# Mutating a nanobody against a Limnobacter copper-binding protein

The target was a copper-binding protein from Limnobacter, possibly just one domain of it. Its site was a methionine-rich patch of strands and loops, bordered by charged side chains. The binder was a 123-residue nanobody. Plausible as they may seem, all structures and binding effects here were computed rather than measured.

Target sequence: MKLTTLTKPLLVASFLGLSAIAHAADPNAEVVQGEVKNVLADQGKVTLKHGLIKSMKMPPMTMNYKVKDPAMLKGLQKGDHVEFQLDSDMVIEDIHKK

Starting nanobody: QVQLQESGGGLVQAGGSLRLSCAASGQGYRINFMGWFRQAPGKEREFVALITLSDGRTYYADSVQGRFTISRDNAETTVYLQMNSLKPEDTAVYYCAALATPTGTGLAFDMYWGQGTQVTVSS

Structure prediction before any mutation:
Amino acid sequence: MKLTTLTKPLLVASFLGLSAIAHAADPNAEVVQGEVKNVLADQGKVTLKHGLIKSMKMPPMTMNYKVKDPAMLKGLQKGDHVEFQLDSDMVIEDIHKK
Amino acid sequence: QVQLQESGGGLVQAGGSLRLSCAASGQGYRINFMGWFRQAPGKEREFVALITLSDGRTYYADSVQGRFTISRDNAETTVYLQMNSLKPEDTAVYYCAALATPTGTGLAFDMYWGQGTQVTVSS
């Protein structure tokens, strides 16, 4: 019996896992308030000063966060007050100016 | 860049103990916080513990409070996670994390991750 018919499980898992997870917003993800301290567009990052992030027990701090899509950085500037959500890898999956 | 080297994972029976270690190295950065996250199969990565390297202040997830203790080495940038009263639900890949600032700017933290070490708690 030759063949294995499905010789692409890895490819399928790769494409589906990446596409589905990366683009879906989690409606239960904590929304965090923050202030933009810098925009690092060439690195795909934004510097945010924020309070406690309860879901991750992250204390108040100023941190550089990667964004999932560099287009999210458009229109942000130092001093903007924003709401944002992090995925479990600490990457911004949504951010918008208030 | 900050580089993190984890060790100490393994297989242990429920109720047992295990100690994880994470050594940090790197130039041009000051490491301010170190800690641990974990990811069980099919689940999202979750926070476990964090320690402030300047004054030793600690933070824990509710699920591990009282059972796990994070600590640091005075002479090296190394942190430990002592895991006691282990349960099967503690089974996960444990990732060391560091929050560090570039020397000279000091404005904001970058996050760095280790490669992960497996902890398996059998019932």
């Amino acid at each position: 019996m030759k063949l294995t018919t499905l010789t692409k499980p890895l490819l399928v898992a790769s494409f589906l896992g990446l596409s589905a997870i990366a683009h879906a917003a989690d409606p239960n993800a904590e929304v965090v308030q923050g202030e933009v301290k810098n925009v690092l567009a060439d690195q795909g990052k934004v510097t945010l000063k924020h309070g406690l992030i309860k879901s991750m027990k992250m204390p108040p701090m100023t941190m550089n966060y990667k964004v999932k899509d560099p287009a999210m950085l458009k229109g942000l500037q130092k001093g903007d007050h924003v709401e944002f959500q992090l995925d479990s890898d600490m990457v911004i999956e949504d951010i918008h100016k208030k | 860049q900050v580089q993190l080297q984890e060790s100490g994972g393994g297989l242990v029976q429920a109720g047992g103990s295990l100690r994880l270690s994470c050594a940090a190295s790197g130039q041009g950065y000051r490491i301010n916080f170190m800690g641990w996250f974990r990811q069980a199969p099919g689940k999202e990565r979750e926070f476990v513990a964090l320690i402030t390297l300047s004054d030793g202040r600690t933070y824990y997830a509710d699920s591990v409070q009282g059972r796990f203790t994070i600590s640091r080495d005075n002479a090296e940038t190394t942190v430990y996670l002592q895991m006691n009263s282990l349960k099967p639900e503690d089974t996960a890949v444990y990732y060391c994390a560091a929050l560090a600032t570039p020397t000279g700017t000091g404005l904001a933290f970058d996050m760095y991750w280790g490669q992960g070490t497996q902890v398996t708690v059998s019932s």

Numbering runs sequentially along each chain, not by an antibody scheme. At the start, the binder's CDR3 loop lay along the target strand from Met61 to Asn64, while CDR1 and CDR2 met target Met61 and Pro59. Framework residues Arg45 and Asp62 formed salt bridges with target Asp89 and Lys57, respectively. Each candidate was made from the best design so far, and mutations always refer to the binder.

## Y59F/F109D/D110T

Binder Tyr59 rested on target Pro59. Phe109 packed against target Met61 and made backbone hydrogen bonds with Thr62 and Asn64, while Asp110 formed a salt bridge with target Lys45 and a hydrogen bond with Asn64.

The binder with Y59F/F109D/D110T was a weaker predicted hit than the starting design, and had no reliable pose. Placing a charge beside methionine and removing the partner of target Lys45 were both plausible costs.

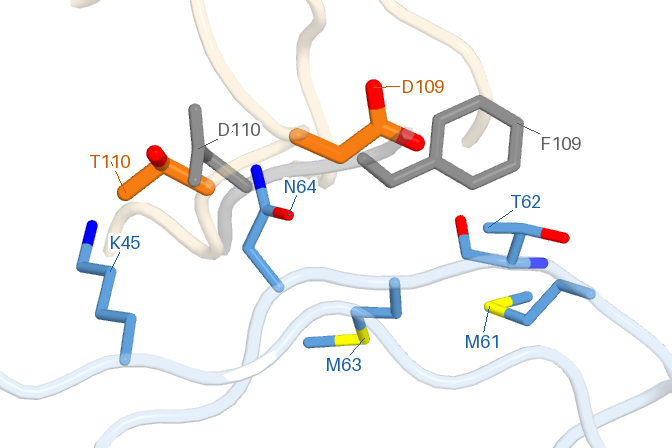
F109D and D110T, laid onto the earlier pose near target Lys45 and Met61 to Asn64, with old side chains gray, new ones orange and target residues blue. In every panel, a dashed line is a polar contact in that particular model; the text goes by what most predictions agree on, which may be fewer bonds.

## A108P/F109L

Binder Ala108 sat against target Thr62 and Met63, beside the strand-pairing Phe109.

Under A108P/F109L, predicted binding was worse, and the placement was uncertain. Proline restricts the backbone and lacks an amide hydrogen, which may have disturbed the pairing, though its effect could not be separated from the leucine's.

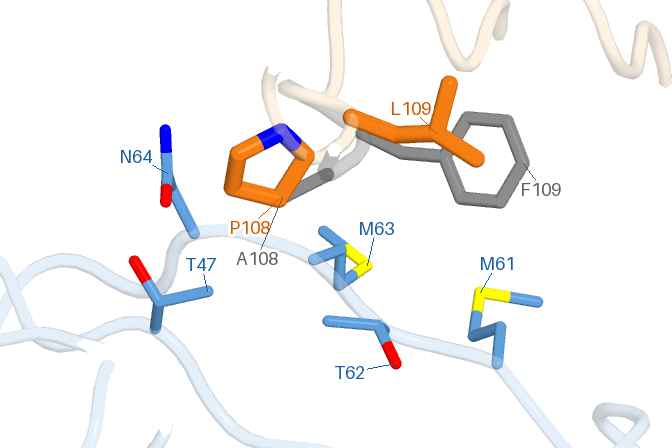
F109L and A108P beside target Thr47 and Met61 to Asn64.

## Y59F/L99R/D110T

Binder Leu99 packed on target Met61 and Met63, Tyr59 on target Pro59, and Asp110 paired with target Lys45.

For predicted binding, Y59F/L99R/D110T was harmful. No dependable complex emerged. Arginine would bring a charge into a greasy patch, and threonine could not replace the salt bridge.

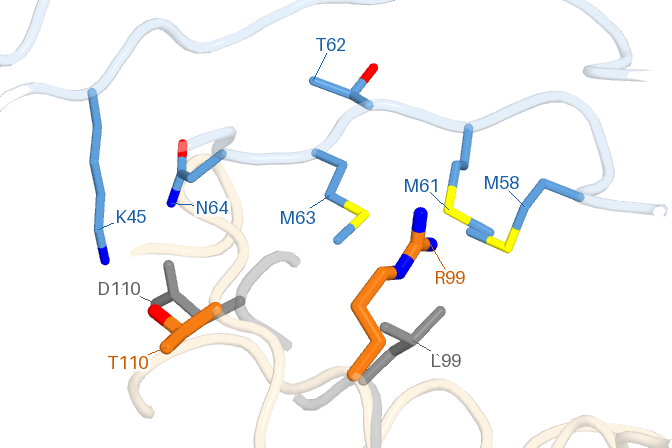
L99R and D110T, laid onto the earlier pose near target Lys45, Met61, Met63 and Asn64.

## L107I/A108D/M111P

Binder Leu107 only grazed target Thr62, Ala108 lay against target Thr62 and Met63, and Met111 touched target Met63 and Met90.

Against the best design so far, L107I/A108D/M111P was computed to be weaker, with no settled pose. Aspartate may have been too large or too polar for a position so close to the target strand.

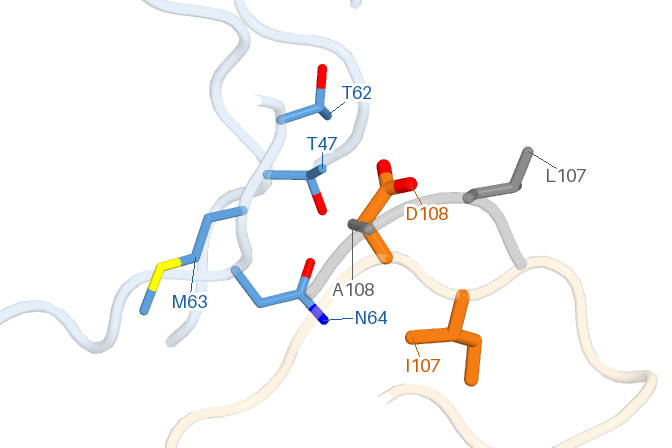
A108D and L107I near target Thr47, Thr62, Met63 and Asn64.

## L50F/L99Y/D110N

Binder Leu50 contacted target Pro59, Leu99 contacted target Met61 and Met63, and Asp110 engaged target Lys45 and Asn64.

Predicted binding with L50F/L99Y/D110N worsened, and the binder could not be placed with confidence. The aromatic rings may have crowded spaces that suited leucine, while asparagine kept aspartate's shape but lacked its charge.

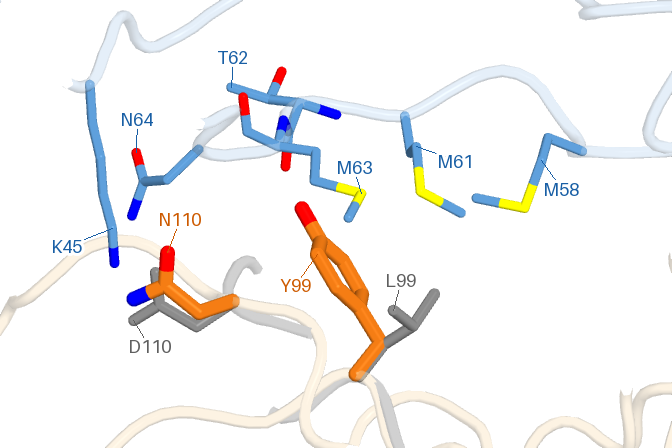
L99Y and D110N, laid onto the earlier pose near target Lys45, Met61, Met63 and Asn64.

## A108G/D110S

Binder Ala108 packed on target Thr62 and Met63, and Asp110 reached target Lys45 and Asn64.

The binder with A108G/D110S was a weaker predicted hit than the best design so far, and its pose was unresolved. Serine is short and neutral, so losing aspartate's interactions was a possible cause, although the glycine was not tested alone.

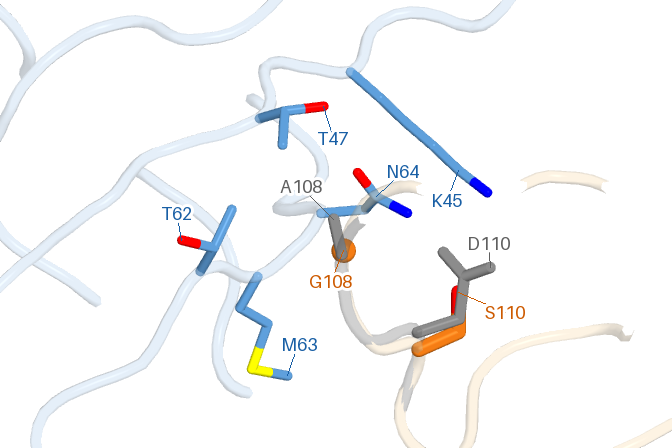
A108G and D110S near target Lys45, Thr47 and Thr62 to Asn64.

## L99I/L107I/M111P

Binder Leu99 lay on target Met61 and Met63, Leu107 brushed target Thr62, and Met111 met target Met63 and Met90.

Under L99I/L107I/M111P, predicted binding was essentially unaffected, and the starting design stayed in place. All the new residues kept their predecessors' contacts, as might be expected of nonpolar replacements. Binder Trp113 gained packing on target Met90, while Asp110 lost its salt bridge but packed on target Asn64. Since L107I and M111P were tolerated here, A108D looked the likelier cause of the earlier loss with L107I/A108D/M111P.

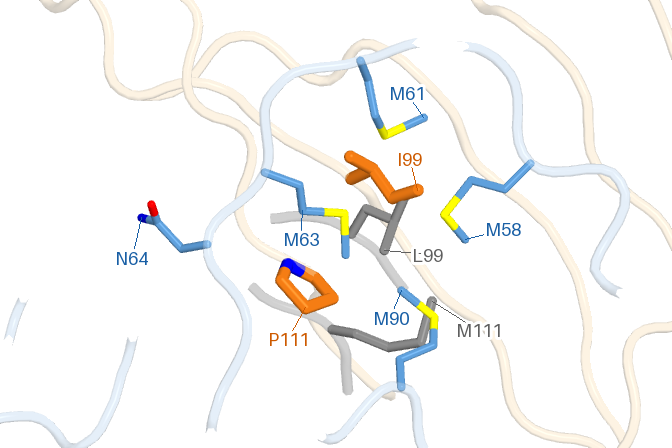
L99I and M111P among target Met58, Met61, Met63, Asn64 and Met90.

## L99I/G106S/A108G

Binder Gly106 had no steady contact with the target. Leu99 touched target Met61 and Met63, and Ala108 touched target Thr62 and Met63.

For predicted binding, L99I/G106S/A108G was beneficial, and all three mutations were carried forward. Ile99 now packed on target Met58 and Met63, while Ser106 and the backbone of Gly108 each hydrogen-bonded to target Asn64. Glycine's flexibility may have let the loop settle around that asparagine, whose amide can both donate and accept hydrogen bonds. No single mutation could be credited.

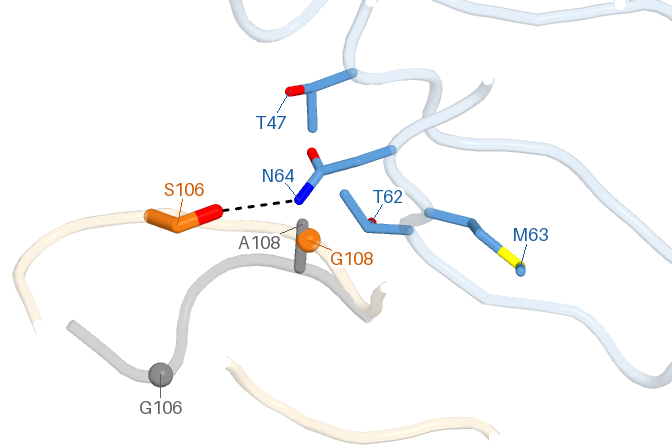
A108G and G106S beside target Thr47, Thr62, Met63 and Asn64.

## F33Y/Y59F/I99V

Binder Phe33 now covered target Pro59 and Met61, Tyr59 also touched that proline, and Ile99 met target Met58 and Met63.

Against the best design so far, F33Y/Y59F/I99V was predicted to be far weaker, with no trustworthy pose. These modest changes added a hydroxyl, removed another and shortened a side chain. Together they may have spoiled a close nonpolar fit.

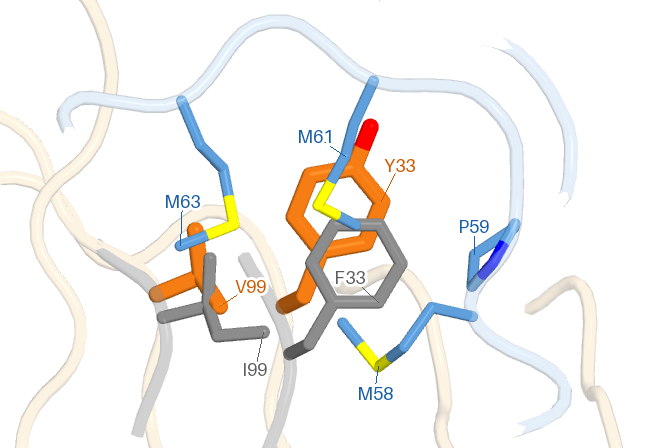
F33Y and I99V near target Met58, Pro59, Met61 and Met63.

## L107N/G108K/F109V

Binder Leu107 skimmed target Lys37, Thr47 and Thr62, and Gly108 bonded to target Asn64. Phe109 paired with the target strand and packed on its Met61 and Met63.

Predicted binding with L107N/G108K/F109V worsened sharply, leaving the placement in doubt. Lysine may not have fitted where glycine had, and valine's branch next to the backbone could have hindered the pairing.

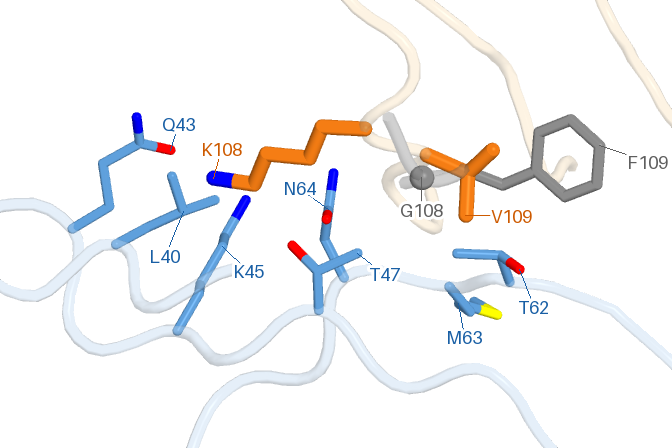
F109V and G108K, laid onto the earlier pose near target Lys45, Thr47 and Thr62 to Asn64.

## L107F/G108L/D110N

Binder Leu107 touched the target only lightly. Gly108 and Asp110 both bonded to target Asn64, and Asp110 also paired with target Lys45.

The binder with L107F/G108L/D110N was a much weaker predicted hit than the best design so far. It had no convincing pose, perhaps because the loop gained bulk near the strand while losing its negative charge.

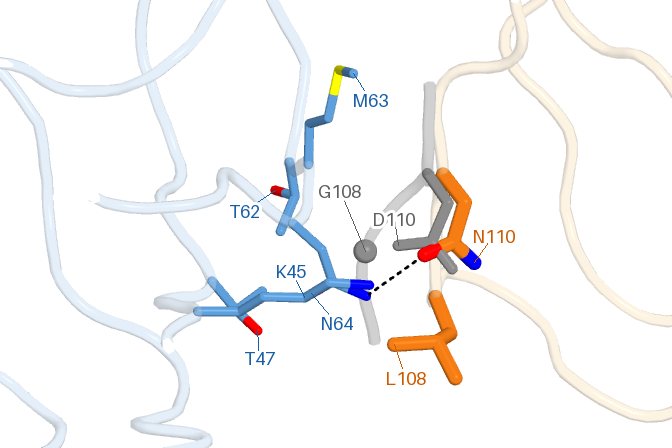
D110N and G108L near target Lys45, Thr47 and Thr62 to Asn64.

## Y59M/I99Q/G108S

Binder Tyr59 lay on target Pro59, Ile99 on target Met58 and Met63, and the Gly108 backbone bonded to target Asn64.

Under Y59M/I99Q/G108S, predicted binding was worse, and the pose shifted. Met59 still touched the proline, but Gln99 traded methionine packing for a hydrogen bond to the target's Thr62 backbone, and Ser108 scarcely reached target Asn64. Binder Phe37 gained methionine contacts, while Phe33 and Phe47 lost packing and Arg38 approached the like-charged target Lys57. The new bond apparently did not repay these costs.

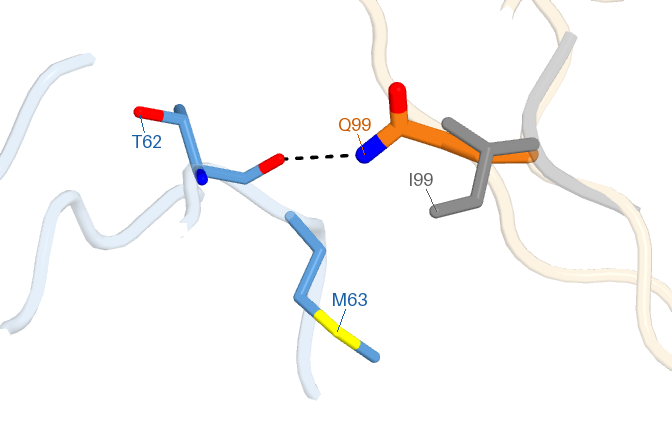
I99Q beside target Thr62 and Met63, with the old binder laid onto the new pose.

## T103P/F109L

Binder Thr103 made no lasting target contact. Phe109 packed on target Met61 and Met63 and paired with the backbone of Thr62 and Asn64.

For predicted binding, T103P/F109L was beneficial, and both mutations were kept. Leu109 preserved the backbone bonds without the ring's packing, Pro103 stayed clear of the target, and Ile99 lost target Met63. The contacts did not explain the gain, though proline may have stiffened the loop. Leucine's acceptance here suggested that A108P had been the trouble in A108P/F109L.

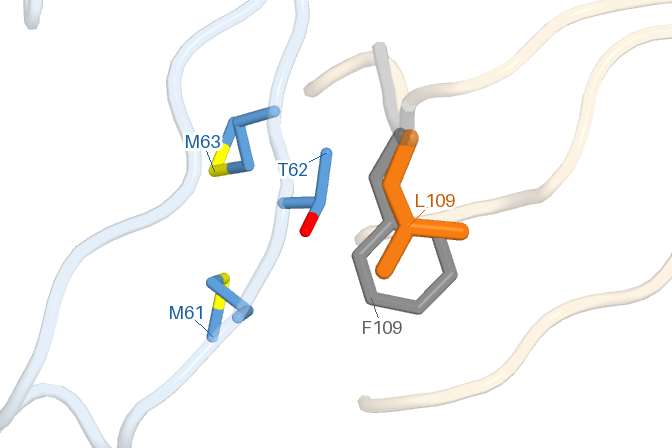
F109L beside target Met61, Thr62 and Met63.

## F33S/S106G/L109F

Binder Phe33 packed on target Pro59 and Met61, Ser106 bonded to target Asn64, and Leu109 paired with the target strand.

Against the best design so far, F33S/S106G/L109F was computed to be far weaker. Neither Ser33 nor Gly106 held a steady contact, and the backbone bond to target Asn64 passed from Gly108 to Leu107. Phe109 kept the pairing and regained target Met61. Because the other two mutations restored starting residues, the missing ring at position 33 was a leading suspect, though it was not isolated.

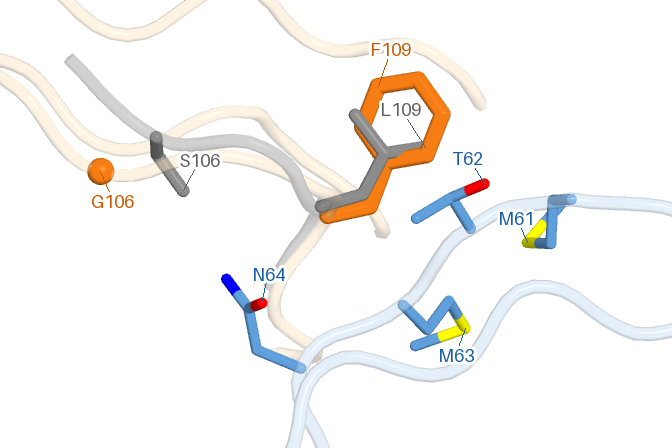
L109F and S106G along target Met61 to Asn64.

## L107E/L109I/M111K

Binder Leu107 now rested on target Asn38, Leu109 paired with target Thr62 and Asn64, and Met111 packed on target Met90.

Predicted binding with L107E/L109I/M111K worsened greatly, and no pose was credible. Lysine would put a charge against methionine, and isoleucine, like valine, branches next to the backbone. Either could have contributed, as could the glutamate.

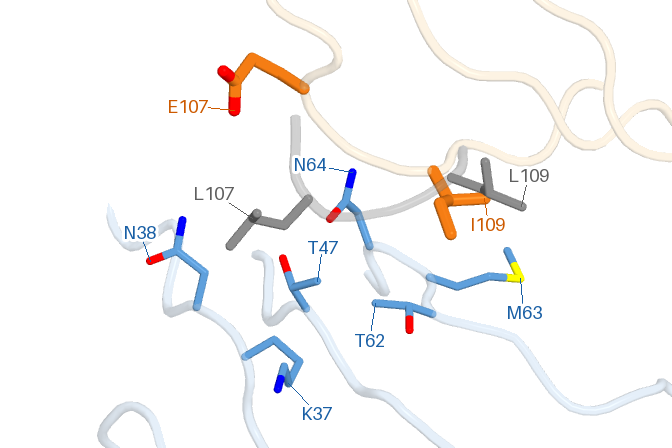
L109I and L107E, laid onto the earlier pose near target Lys37, Asn38 and Thr62 to Asn64.

## S106R/L107S/D110I

Binder Ser106 and Asp110 both hydrogen-bonded to target Asn64. Asp110 also paired with target Lys45, and Leu107 touched target Asn38.

The binder with S106R/L107S/D110I was a far weaker predicted hit than the best design so far. It adopted a different pose, with Arg106 and Ser107 lacking steady contacts and Ile110 against target Lys57. Removing the side-chain partners of target Asn64 and Lys45 probably unmoored the loop.

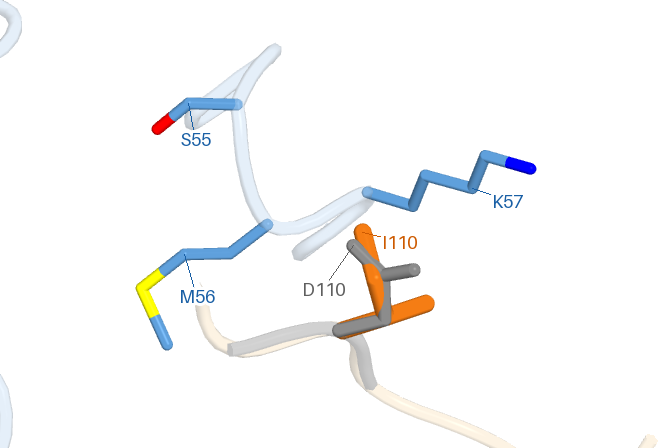
D110I near target Ser55, Met56 and Lys57, with the old binder laid onto the new pose.

## L50M/I99D/L109V

Binder Leu50 packed on target Pro59, Ile99 now lay on target Met61, and Leu109 paired with the target strand.

Under L50M/I99D/L109V, predicted binding was much worse. In a different pose, Met50 met target Met63, Asp99 formed a salt bridge with target Lys45, and Val109 packed on that lysine instead of pairing with the strand. Aspartate probably suited the methionine patch poorly, and the new salt bridge did not compensate.

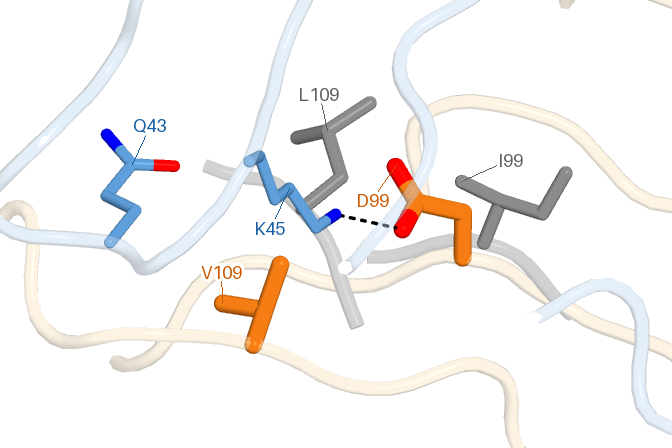
L109V and I99D near target Gln43 and Lys45, with the old binder laid onto the new pose.

## S54R/T101R/M111I

Binder Ser54 and Thr101 had no persistent target contacts, while Met111 touched target Met90.

For predicted binding, S54R/T101R/M111I was beneficial, and the mutations were retained. Ile111 packed on target Met63 instead, keeping a nonpolar side chain among the methionines. Neither arginine made a steady contact, so any contribution from them was unexplained, and the gain could not be assigned to isoleucine alone.

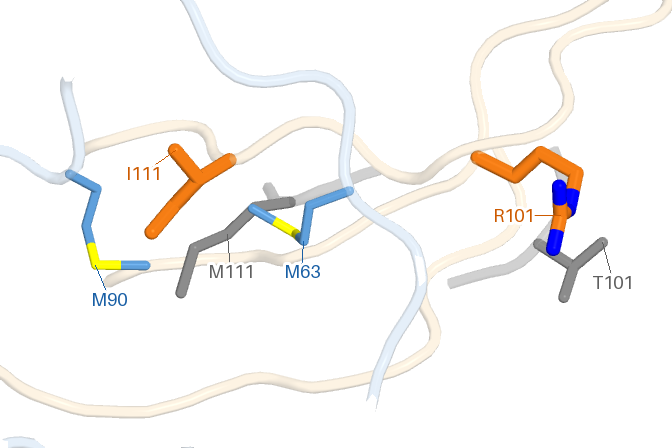
M111I and T101R, shown with target Met63 and Met90.

## The final design

This last candidate was the best overall, carrying S54R/L99I/T101R/T103P/G106S/A108G/F109L/M111I. It was predicted to bind far better than the starting nanobody, with a confidently modelled interface.

Final nanobody: QVQLQESGGGLVQAGGSLRLSCAASGQGYRINFMGWFRQAPGKEREFVALITLRDGRTYYADSVQGRFTISRDNAETTVYLQMNSLKPEDTAVYYCAAIARPPGTSLGLDIYWGQGTQVTVSS

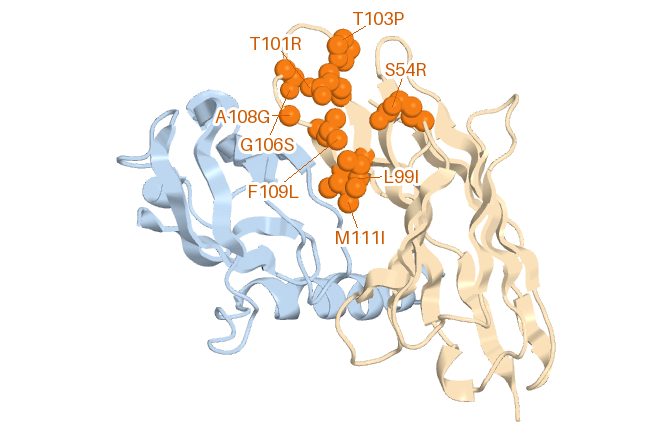
The whole final complex, with the target pale blue, the binder pale orange and side chains that differ from the start as orange spheres.

## What this target wants from a binder

The predictions favored a CDR3 paired with the target backbone at Thr62 and Asn64 through binder position 109, where leucine or phenylalanine served. Around it, they favored serine at 106, glycine at 108 and aspartate at 110, all hydrogen-bonding to target Asn64, with the aspartate also meeting Lys45. Every candidate that replaced Asp110 fared worse, though always alongside other mutations.

For the target's methionines and Pro59, the predictions favored nonpolar packing: isoleucine at binder positions 99 and 111, supported by Phe33, Leu50 and Tyr59. Binder Phe47 on target Met56 to Met58, and the salt bridges from binder Arg45 and Asp62, completed the main contacts without being mutated.

The predictions disfavored candidates with polar or charged residues at binder position 99, lysine at 111, anything larger than alanine at 108, aspartate, valine or isoleucine at 109, or replacements for Phe33, Leu50 or Tyr59. Since mutations always came in groups, these preferences remained inferences. Charge was best accommodated where it met an opposite charge at the rim or stayed clear of the interface.